# An antibody Fv against a Synechococcales DUF5659 protein

The starting design was an antibody Fv modeled against a DUF5659 domain-containing protein from unclassified Synechococcales. The target sequence may represent a single domain of that protein.

Target sequence: MALSDEELLAYASAWGFRCEADALGIMEIYPPRDSEADWKMMQRGDRWVLFAHGEPQLNFYLDDVLKFLKQRRSA

Starting design: VH: EVQLVQSGAEVKKPGESLKISCKGSGYSFTIAIIGWVRQMPGKGLEWMGIILHYVSDTRYSPSFQGQVTISADKSISTAYLQWSSLKASDTAMYYCARFSYLLNALVFDIWGQGTMVTVSS VL: DIQMTQSPSTLSASVGDRVTITCRASQSIEDYLAWYQQRPGKAPKLLIYKATFLQSGVPSRFSGSGSGTEFTLTISSLQPDDFATYYCQHGGHDAPRLTFGQGTKVEIK

Predicted structure:
Amino acid sequence: MALSDEELLAYASAWGFRCEADALGIMEIYPPRDSEADWKMMQRGDRWVLFAHGEPQLNFYLDDVLKFLKQRRSA
Amino acid sequence: EVQLVQSGAEVKKPGESLKISCKGSGYSFTIAIIGWVRQMPGKGLEWMGIILHYVSDTRYSPSFQGQVTISADKSISTAYLQWSSLKASDTAMYYCARFSYLLNALVFDIWGQGTMVTVSS
Amino acid sequence: DIQMTQSPSTLSASVGDRVTITCRASQSIEDYLAWYQQRPGKAPKLLIYKATFLQSGVPSRFSGSGSGTEFTLTISSLQPDDFATYYCQHGGHDAPRLTFGQGTKVEIK
Repeated sequence: MALSDEELLAYASAWGFRCEADALGIMEIYPPRDSEADWKMMQRGDRWVLFAHGEPQLNFYLDDVLKFLKQRRSA
Repeated sequence: EVQLVQSGAEVKKPGESLKISCKGSGYSFTIAIIGWVRQMPGKGLEWMGIILHYVSDTRYSPSFQGQVTISADKSISTAYLQWSSLKASDTAMYYCARFSYLLNALVFDIWGQGTMVTVSS
Repeated sequence: DIQMTQSPSTLSASVGDRVTITCRASQSIEDYLAWYQQRPGKAPKLLIYKATFLQSGVPSRFSGSGSGTEFTLTISSLQPDDFATYYCQHGGHDAPRLTFGQGTKVEIK
């Protein structure tokens, strides 16, 4: 059983992260609107790429995206 | 397709514990987000909290934090709402609902039939 | 927290009337607004999401409009099954916080 990208976005949104599509329709996950953190995750095929300060850092499969977000969810 | 079936009506006395259930059917329930909504007699809808089944994480409305426990058993597709010590003011209808993500909006698209909880001495 | 205020609280109407219900948010929620119908003795039912999109299976006489802080639900020609209480709900703009309006009861005149 696997989450779809849409289900991932539901979880991210429920945790308070900002979810958007870019100019090309690619799904993105950002820190909460009131956060000073400077990262985002962008959908790339079957993976998600973490960017920090505009630079790509890591490639995540969907379950690892969930782990990343859960650790950073607001209390 | 997802259906949510809640446990039956409860008549309780103040101080008693209670755990009511919301059972889903279909594959999507195991990854669903389930919320609980209170409706006091003659009053409107109040969001209580949600549980993210896939990761077993629970988020509460500030008004209900520490007042109830929301939990789930993923193996039987069931979410729970639980009180350790009921008060008369807990008398209300309680709904569970599936939290759906439509166009970046979070809405309750599938609702259980409701569980009436009556607390009186 | 974002407060959602509906008007009117109660509305009397006849079958065939055009009915308009208003929901006002205390601060901008962009278009992250939903409308629900609750018939007496029944669970709520989603009608409209993202301010203007009609949920599958909902009759086309229902429509939503607005953005920012003011939103309307319109029933173009009221039917017997439409006598119910209607709730607006904000969600997703300031998640995980969800807020319902206090409700608008549509009664037979």

All structures and outcomes here were computed from predicted complexes and their interfaces, and none was measured. Numbering runs sequentially along each chain, without an antibody scheme. Binder residues are marked VH or VL, and all others belong to the target.

The Fv sat mainly on its VH loops, around the target's helical residues Tyr11 and Trp15. In CDR-H1, VH Ile31 lay against the target's N-terminal end, and VH Ile33 covered Ala10 and Tyr11. In CDR-H2, VH Leu52, VH Tyr54 and VH Val55 gathered around Tyr11, while VH Asp57 hydrogen-bonded to Trp15 and formed a salt bridge with Arg73. From CDR-H3, VH Tyr101 rested on Leu9, Ala10 and Ser13. The light chain met Arg33 through VL His93.

## VH V55L

VH V55L was predicted to be worse than the starting design. VH Val55 had nestled against Tyr11, Trp15 and Leu66 and made a backbone hydrogen bond to Lys70. The leucine variant could not be placed reliably on the target, so its contacts were unknown. Leucine is longer and branches farther from the backbone, and it may have fitted this hydrophobic spot poorly. The starting sequence remained the working design.

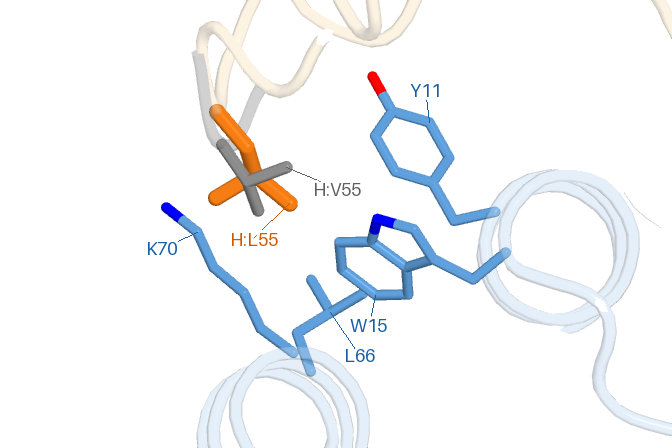
VH V55L overlaid on the earlier pose, with the old side chain gray, the new one orange, and target Tyr11, Trp15, Leu66 and Lys70 blue. Only one of the repeated predictions is pictured each time, with dashes for its possible hydrogen bonds; the text goes by what most predictions agree on, which may be fewer bonds.

## VH I31K

When VH I31K was modeled, the complex with the target was greatly stabilized. VH Ile31 had lain against Met1, Leu3 and Glu7. The lysine kept the Leu3 contact and the backbone hydrogen bond to Tyr11, and added a salt bridge with Glu7 and a hydrogen bond to the backbone of Ala2. Its aliphatic stem probably preserved some packing while its charged tip satisfied polar groups that isoleucine could not. The substitution entered the working design.

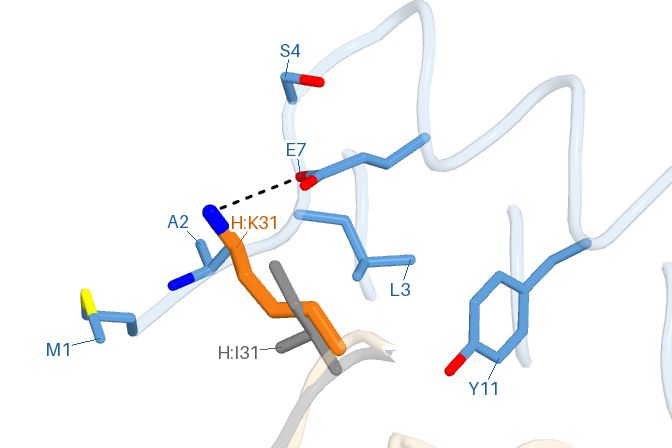
VH I31K beside target Met1, Ala2, Leu3, Glu7 and Tyr11.

## VH F99V

With VH F99V, the predicted hold of the binder on the target tightened. Neither phenylalanine nor valine at this CDR-H3 position touched the target consistently. Elsewhere, VL Asp94 came against Arg33 and formed a salt bridge with it. The smaller side chain may have let neighboring loops settle differently, although no direct contact explained the gain. The valine was carried forward.

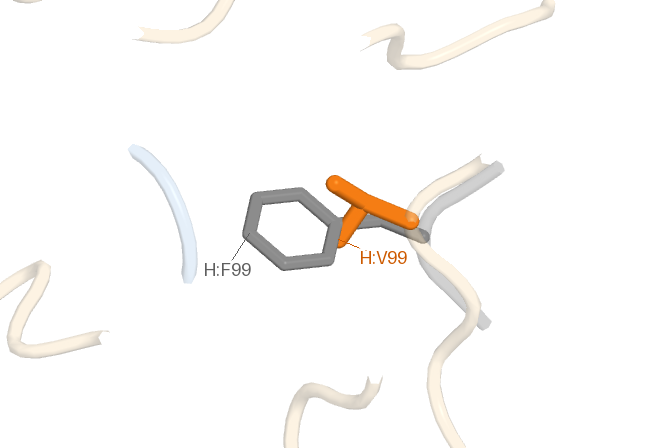
VH F99V, with no target residue near enough to be drawn.

## VH I33R

For VH I33R, the computed call was far worse. VH Ile33 had covered Ala10 and Tyr11, and the arginine variant yielded no dependable binding pose. A long, charged side chain was probably a poor match for a methyl group and an aromatic ring near the center of the interface. The working design kept its isoleucine.

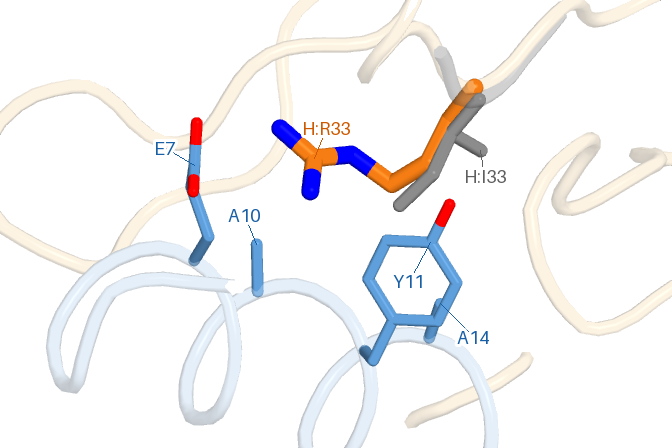
VH I33R overlaid on the earlier pose, with target Glu7, Ala10, Tyr11 and Ala14.

## VH Y54L and VL E30D/H93V/P96Q

Modeling VH Y54L together with VL E30D/H93V/P96Q strongly destabilized the predicted complex. VH Tyr54 had touched Ala2, Leu3, Tyr11 and Leu66 and hydrogen-bonded to Asp63. Leucine kept Leu3 and Tyr11 and picked up Met1, but no longer reached Ala2, Asp63 or Leu66.

In CDR-L3, VL His93 had rested on Arg18, whereas valine only grazed Arg33. VL Gln96 exchanged the proline's contact with Trp15 for a hydrogen bond to Ser74. VL position 30, in CDR-L1, had no persistent contact in either form. VH Ala32 also lost its backbone hydrogen bond to Tyr11, and VL Asp94 parted from Arg33. This step alone could not assign the loss to any one substitution, and the set was dropped.

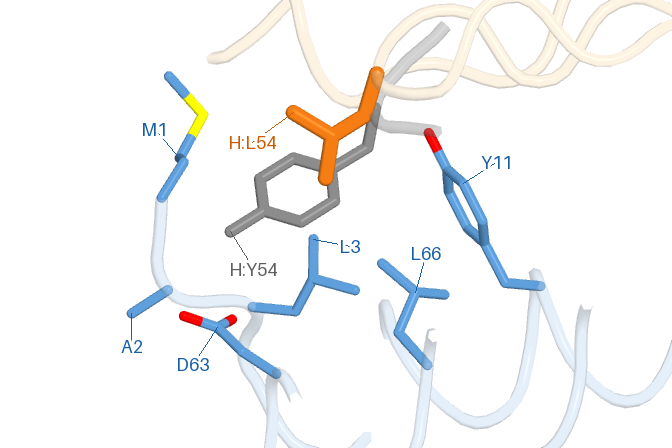
VH Y54L among target Met1, Ala2, Leu3, Tyr11, Asp63 and Leu66.

## VL P96Q

With VL P96Q alone, the modeled hold on the target was essentially unchanged. Glutamine again traded packing against Trp15 for a hydrogen bond to Ser74. VL His93 shifted from Arg18 to Arg33, where it made a backbone hydrogen bond, while VL Asp94 lost its salt bridge there. The gains and losses appeared to cancel, and the substitution was not adopted at this step.

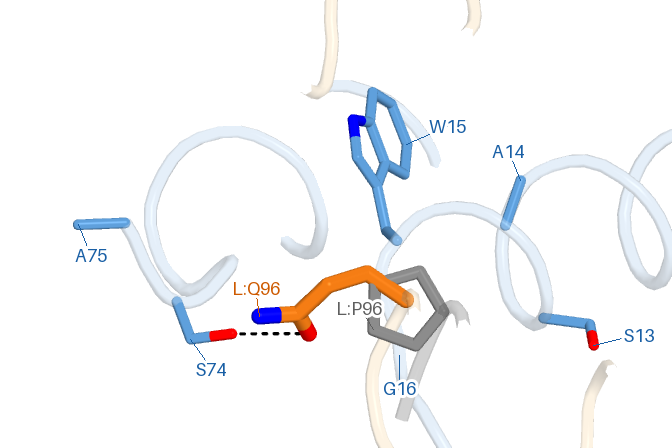
VL P96Q near target Trp15, Gly16, Ser74 and Ala75.

## VH I50V/H53R/R59Q/L106I

The prediction for VH I50V/H53R/R59Q/L106I was far worse. In the working design, VH Ile50 touched Ala14, VH His53 brushed Tyr11, and VH Leu106 lay on Ser13 and Ala14. VH Arg59 leaned on Trp15 and hydrogen-bonded to the backbone of Ser74, despite sitting close to the like-charged Arg73.

The variant had no trustworthy pose. Any relief of charge repulsion from the glutamine was apparently outweighed, but the responsible substitutions could not be identified. None was kept.

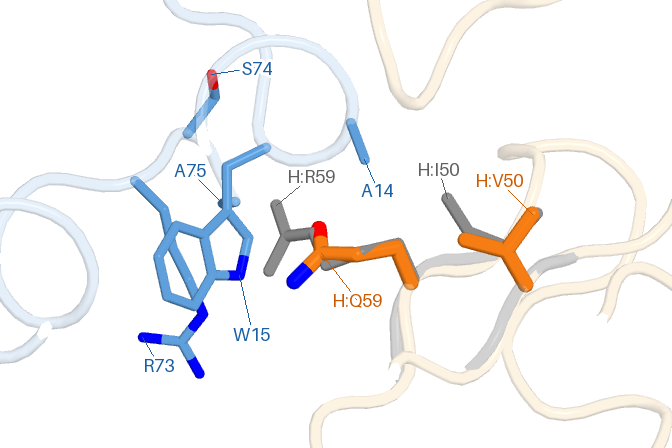
VH R59Q and VH I50V overlaid on the earlier pose, with target Ala14, Trp15, Arg73 and Ser74.

## VH A32S/H53V/Y101F and VL P96Q

When VH A32S/H53V/Y101F was modeled with VL P96Q, the complex was stabilized. VH Phe101 retained the tyrosine's contacts with Leu9, Ala10 and Ser13 and also reached Cys19, a largely nonpolar patch that may suit a ring without a hydroxyl. VH Val53 made a backbone hydrogen bond to Tyr11, which the histidine had only skimmed. VH Ser32 preserved the alanine's backbone bond to Tyr11, while VL Gln96 gave up the proline's Trp15 contact and found no regular partner.

Elsewhere, VL Tyr32 and VL His93 gained hydrogen bonds to Arg33. VH Lys31 lost its salt bridge with Glu7 and its backbone bond to Tyr11, and VH Val55 lost its backbone bond to Lys70. The improvement could be credited only to the whole set, all of which joined the working design.

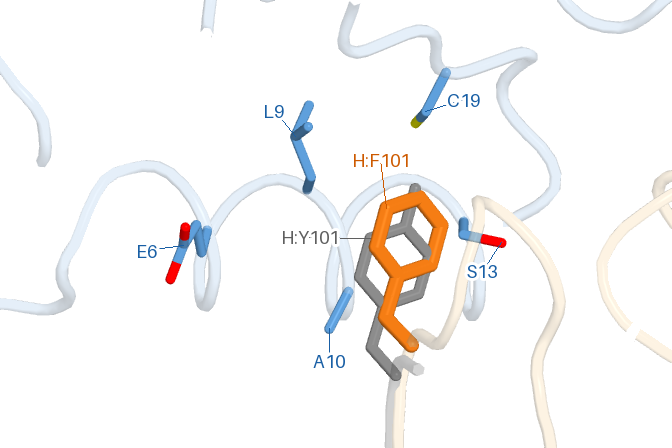
VH Y101F beside target Leu9, Ala10, Ser13 and Cys19.

## VL G91Y

VL G91Y left the binder's predicted hold about the same. This CDR-L3 position made no lasting target contact as either glycine or tyrosine, so the added ring apparently had nothing to engage. VH Leu106 gained a contact with Ala10, without clear benefit. The glycine stayed.

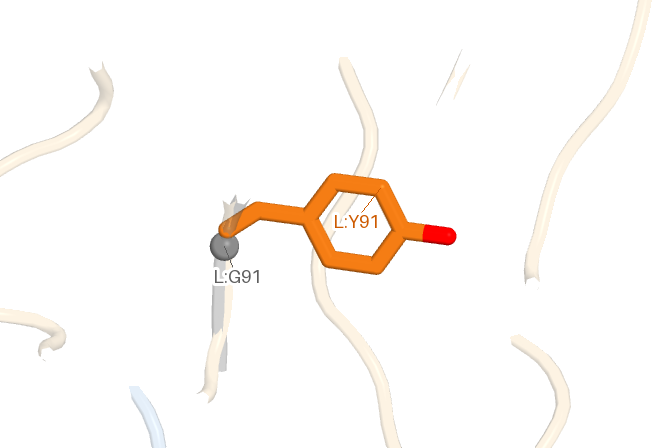
VL G91Y, with no target residue close enough to show.

## VL H93V

For VL H93V, the computed call was no real difference. VL His93 had rested against Arg33 and made a backbone hydrogen bond to it, and valine kept only the packing. That bond therefore seemed to contribute little, at least in this background. The working design retained histidine.

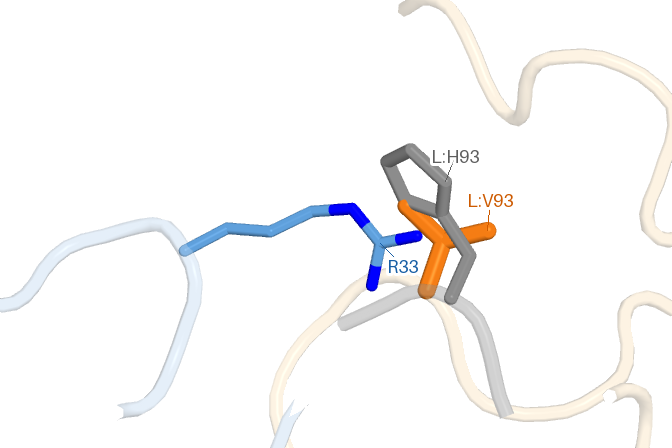
VL H93V next to target Arg33.

## VH Y54L

When VH Y54L was modeled on its own, the complex was destabilized. Leucine preserved the contacts with Leu3 and Tyr11, including the backbone hydrogen bond to Tyr11, but lost Ala2 and Leu66. By this step VH Tyr54 no longer showed a hydrogen bond to Asp63, so the penalty more likely reflected the reach of the aromatic ring, which spanned the target's N-terminal loop and the helix carrying Leu66. The substitution may also have contributed to the loss when it was combined with the VL changes. Tyrosine was kept.

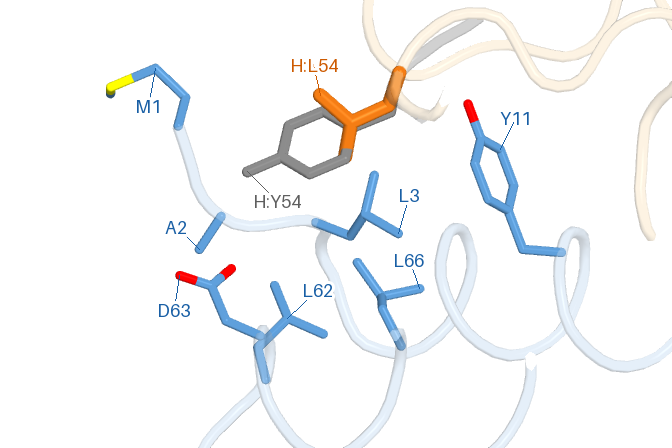
VH Y54L with target Ala2, Leu3, Tyr11, Asp63 and Leu66.

## VH S32Y/L52N/R59G and VL A95E

With VH S32Y/L52N/R59G and VL A95E, the predicted hold loosened sharply, and no reliable pose emerged. VH Leu52 had covered Tyr11, Ala14 and Trp15. VH Arg59 had lain against Trp15 and hydrogen-bonded to the backbones of Ala14, Ser74 and Ala75. VH Ser32 had made a backbone bond to Tyr11, and VL Ala95 had lightly touched Gly16 and Ser74.

Each substitution was a plausible cause. Asparagine put a polar group on a hydrophobic surface, glycine removed the arginine's side chain, tyrosine added bulk, and glutamate added charge at the rim. Their effects could not be separated, and all were discarded.

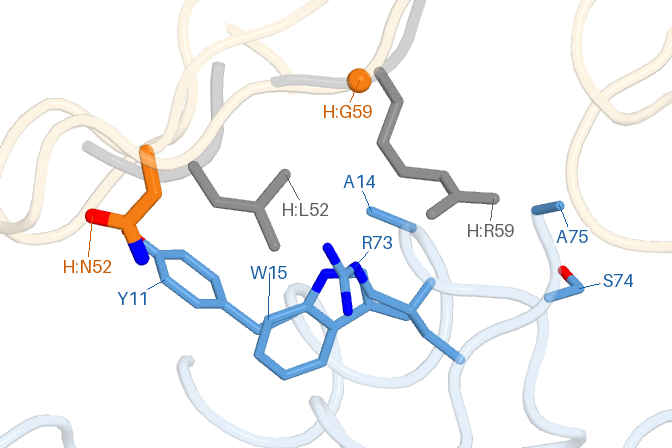
VH L52N and VH R59G overlaid on the earlier pose, with target Tyr11, Ala14, Trp15, Arg73 and Ser74.

## VH F101W

VH F101W was predicted to be about as good as the working design. Tryptophan kept the phenylalanine's contacts with Leu9, Ala10 and Cys19 and exchanged Ser13 for Ala21. The patch seemed to have room for a larger ring without rewarding it, and phenylalanine remained.

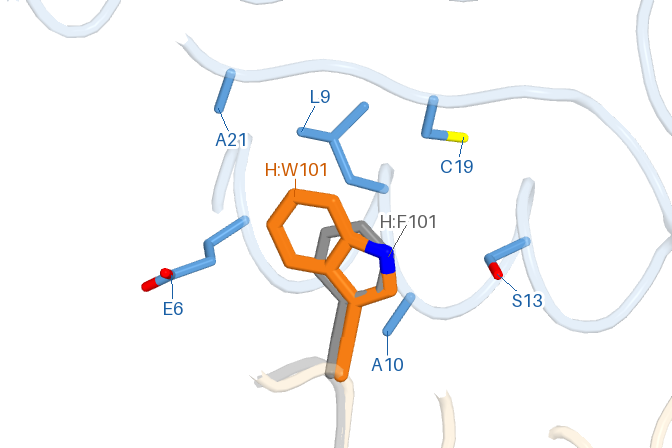
VH F101W among target Leu9, Ala10, Ser13, Cys19 and Ala21.

## VL T52S

When VL T52S was modeled, the complex was essentially unaffected. Neither residue at this CDR-L2 position engaged the target steadily, so removing a methyl group probably mattered little to the interface. The substitution was not carried forward.

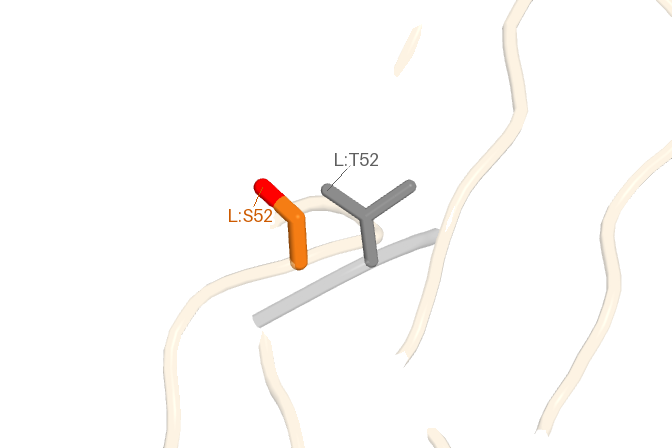
VL T52S, with no target residue within drawing range.

## VH I50L

With VH I50L, the computed hold on the target hardly changed. VH Ile50 had only brushed Ala14, and leucine sat against it more fully. Meanwhile, a salt bridge between VL Glu30 and Arg33 disappeared. The changes may have offset each other, or both may have been minor. Isoleucine was retained.

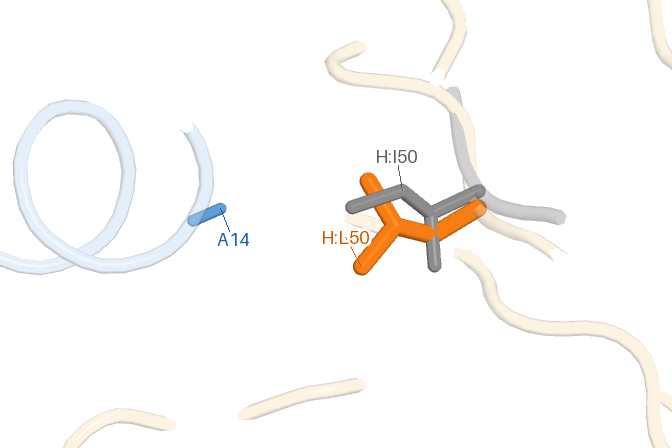
VH I50L beside target Ala14.

## The final design

The best design overall carried VH I31K/A32S/H53V/F99V/Y101F and VL P96Q. It was predicted to bind far better than the starting design, and its interface was modeled with confidence.

Final design: VH: EVQLVQSGAEVKKPGESLKISCKGSGYSFTKSIIGWVRQMPGKGLEWMGIILVYVSDTRYSPSFQGQVTISADKSISTAYLQWSSLKASDTAMYYCARVSFLLNALVFDIWGQGTMVTVSS VL: DIQMTQSPSTLSASVGDRVTITCRASQSIEDYLAWYQQRPGKAPKLLIYKATFLQSGVPSRFSGSGSGTEFTLTISSLQPDDFATYYCQHGGHDAQRLTFGQGTKVEIK

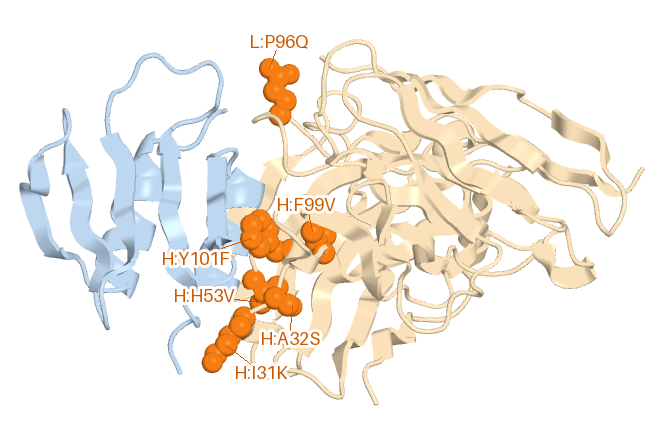
The whole final complex, with the target pale blue, the binder pale orange, and side chains that differ from the start as orange spheres.

## What the target wants from a binder

The predictions favored a hydrophobic core around target Tyr11 and Trp15, supplied by VH Ile33, VH Leu52 and a compact VH Val55. Aromatic rings flanked it. At VH position 54, tyrosine reached Leu66 and outperformed leucine, while at VH position 101, phenylalanine and tryptophan served about equally against Leu9, Ala10 and Cys19.

At the edges, the models favored polar side chains. Lysine at VH position 31, beside Glu7 and the target's N-terminal backbone, gave the largest gain from a single substitution, although its salt bridge did not persist. VH Asp57 paired with Arg73, and VH Arg59 bonded to the target's C-terminal backbone, but neither was tested alone. Away from direct contact, valine was preferred to phenylalanine at VH position 99. VL Glu30, VL Tyr32 and VL His93 engaged Arg33, though none of the single VL substitutions tried made a clear difference.

The predictions argued against arginine at VH position 33 and leucine at VH position 54 or 55. They also disfavored the combinations that replaced VH Arg59 along with other CDR-H2 residues, although the individual causes remained unresolved.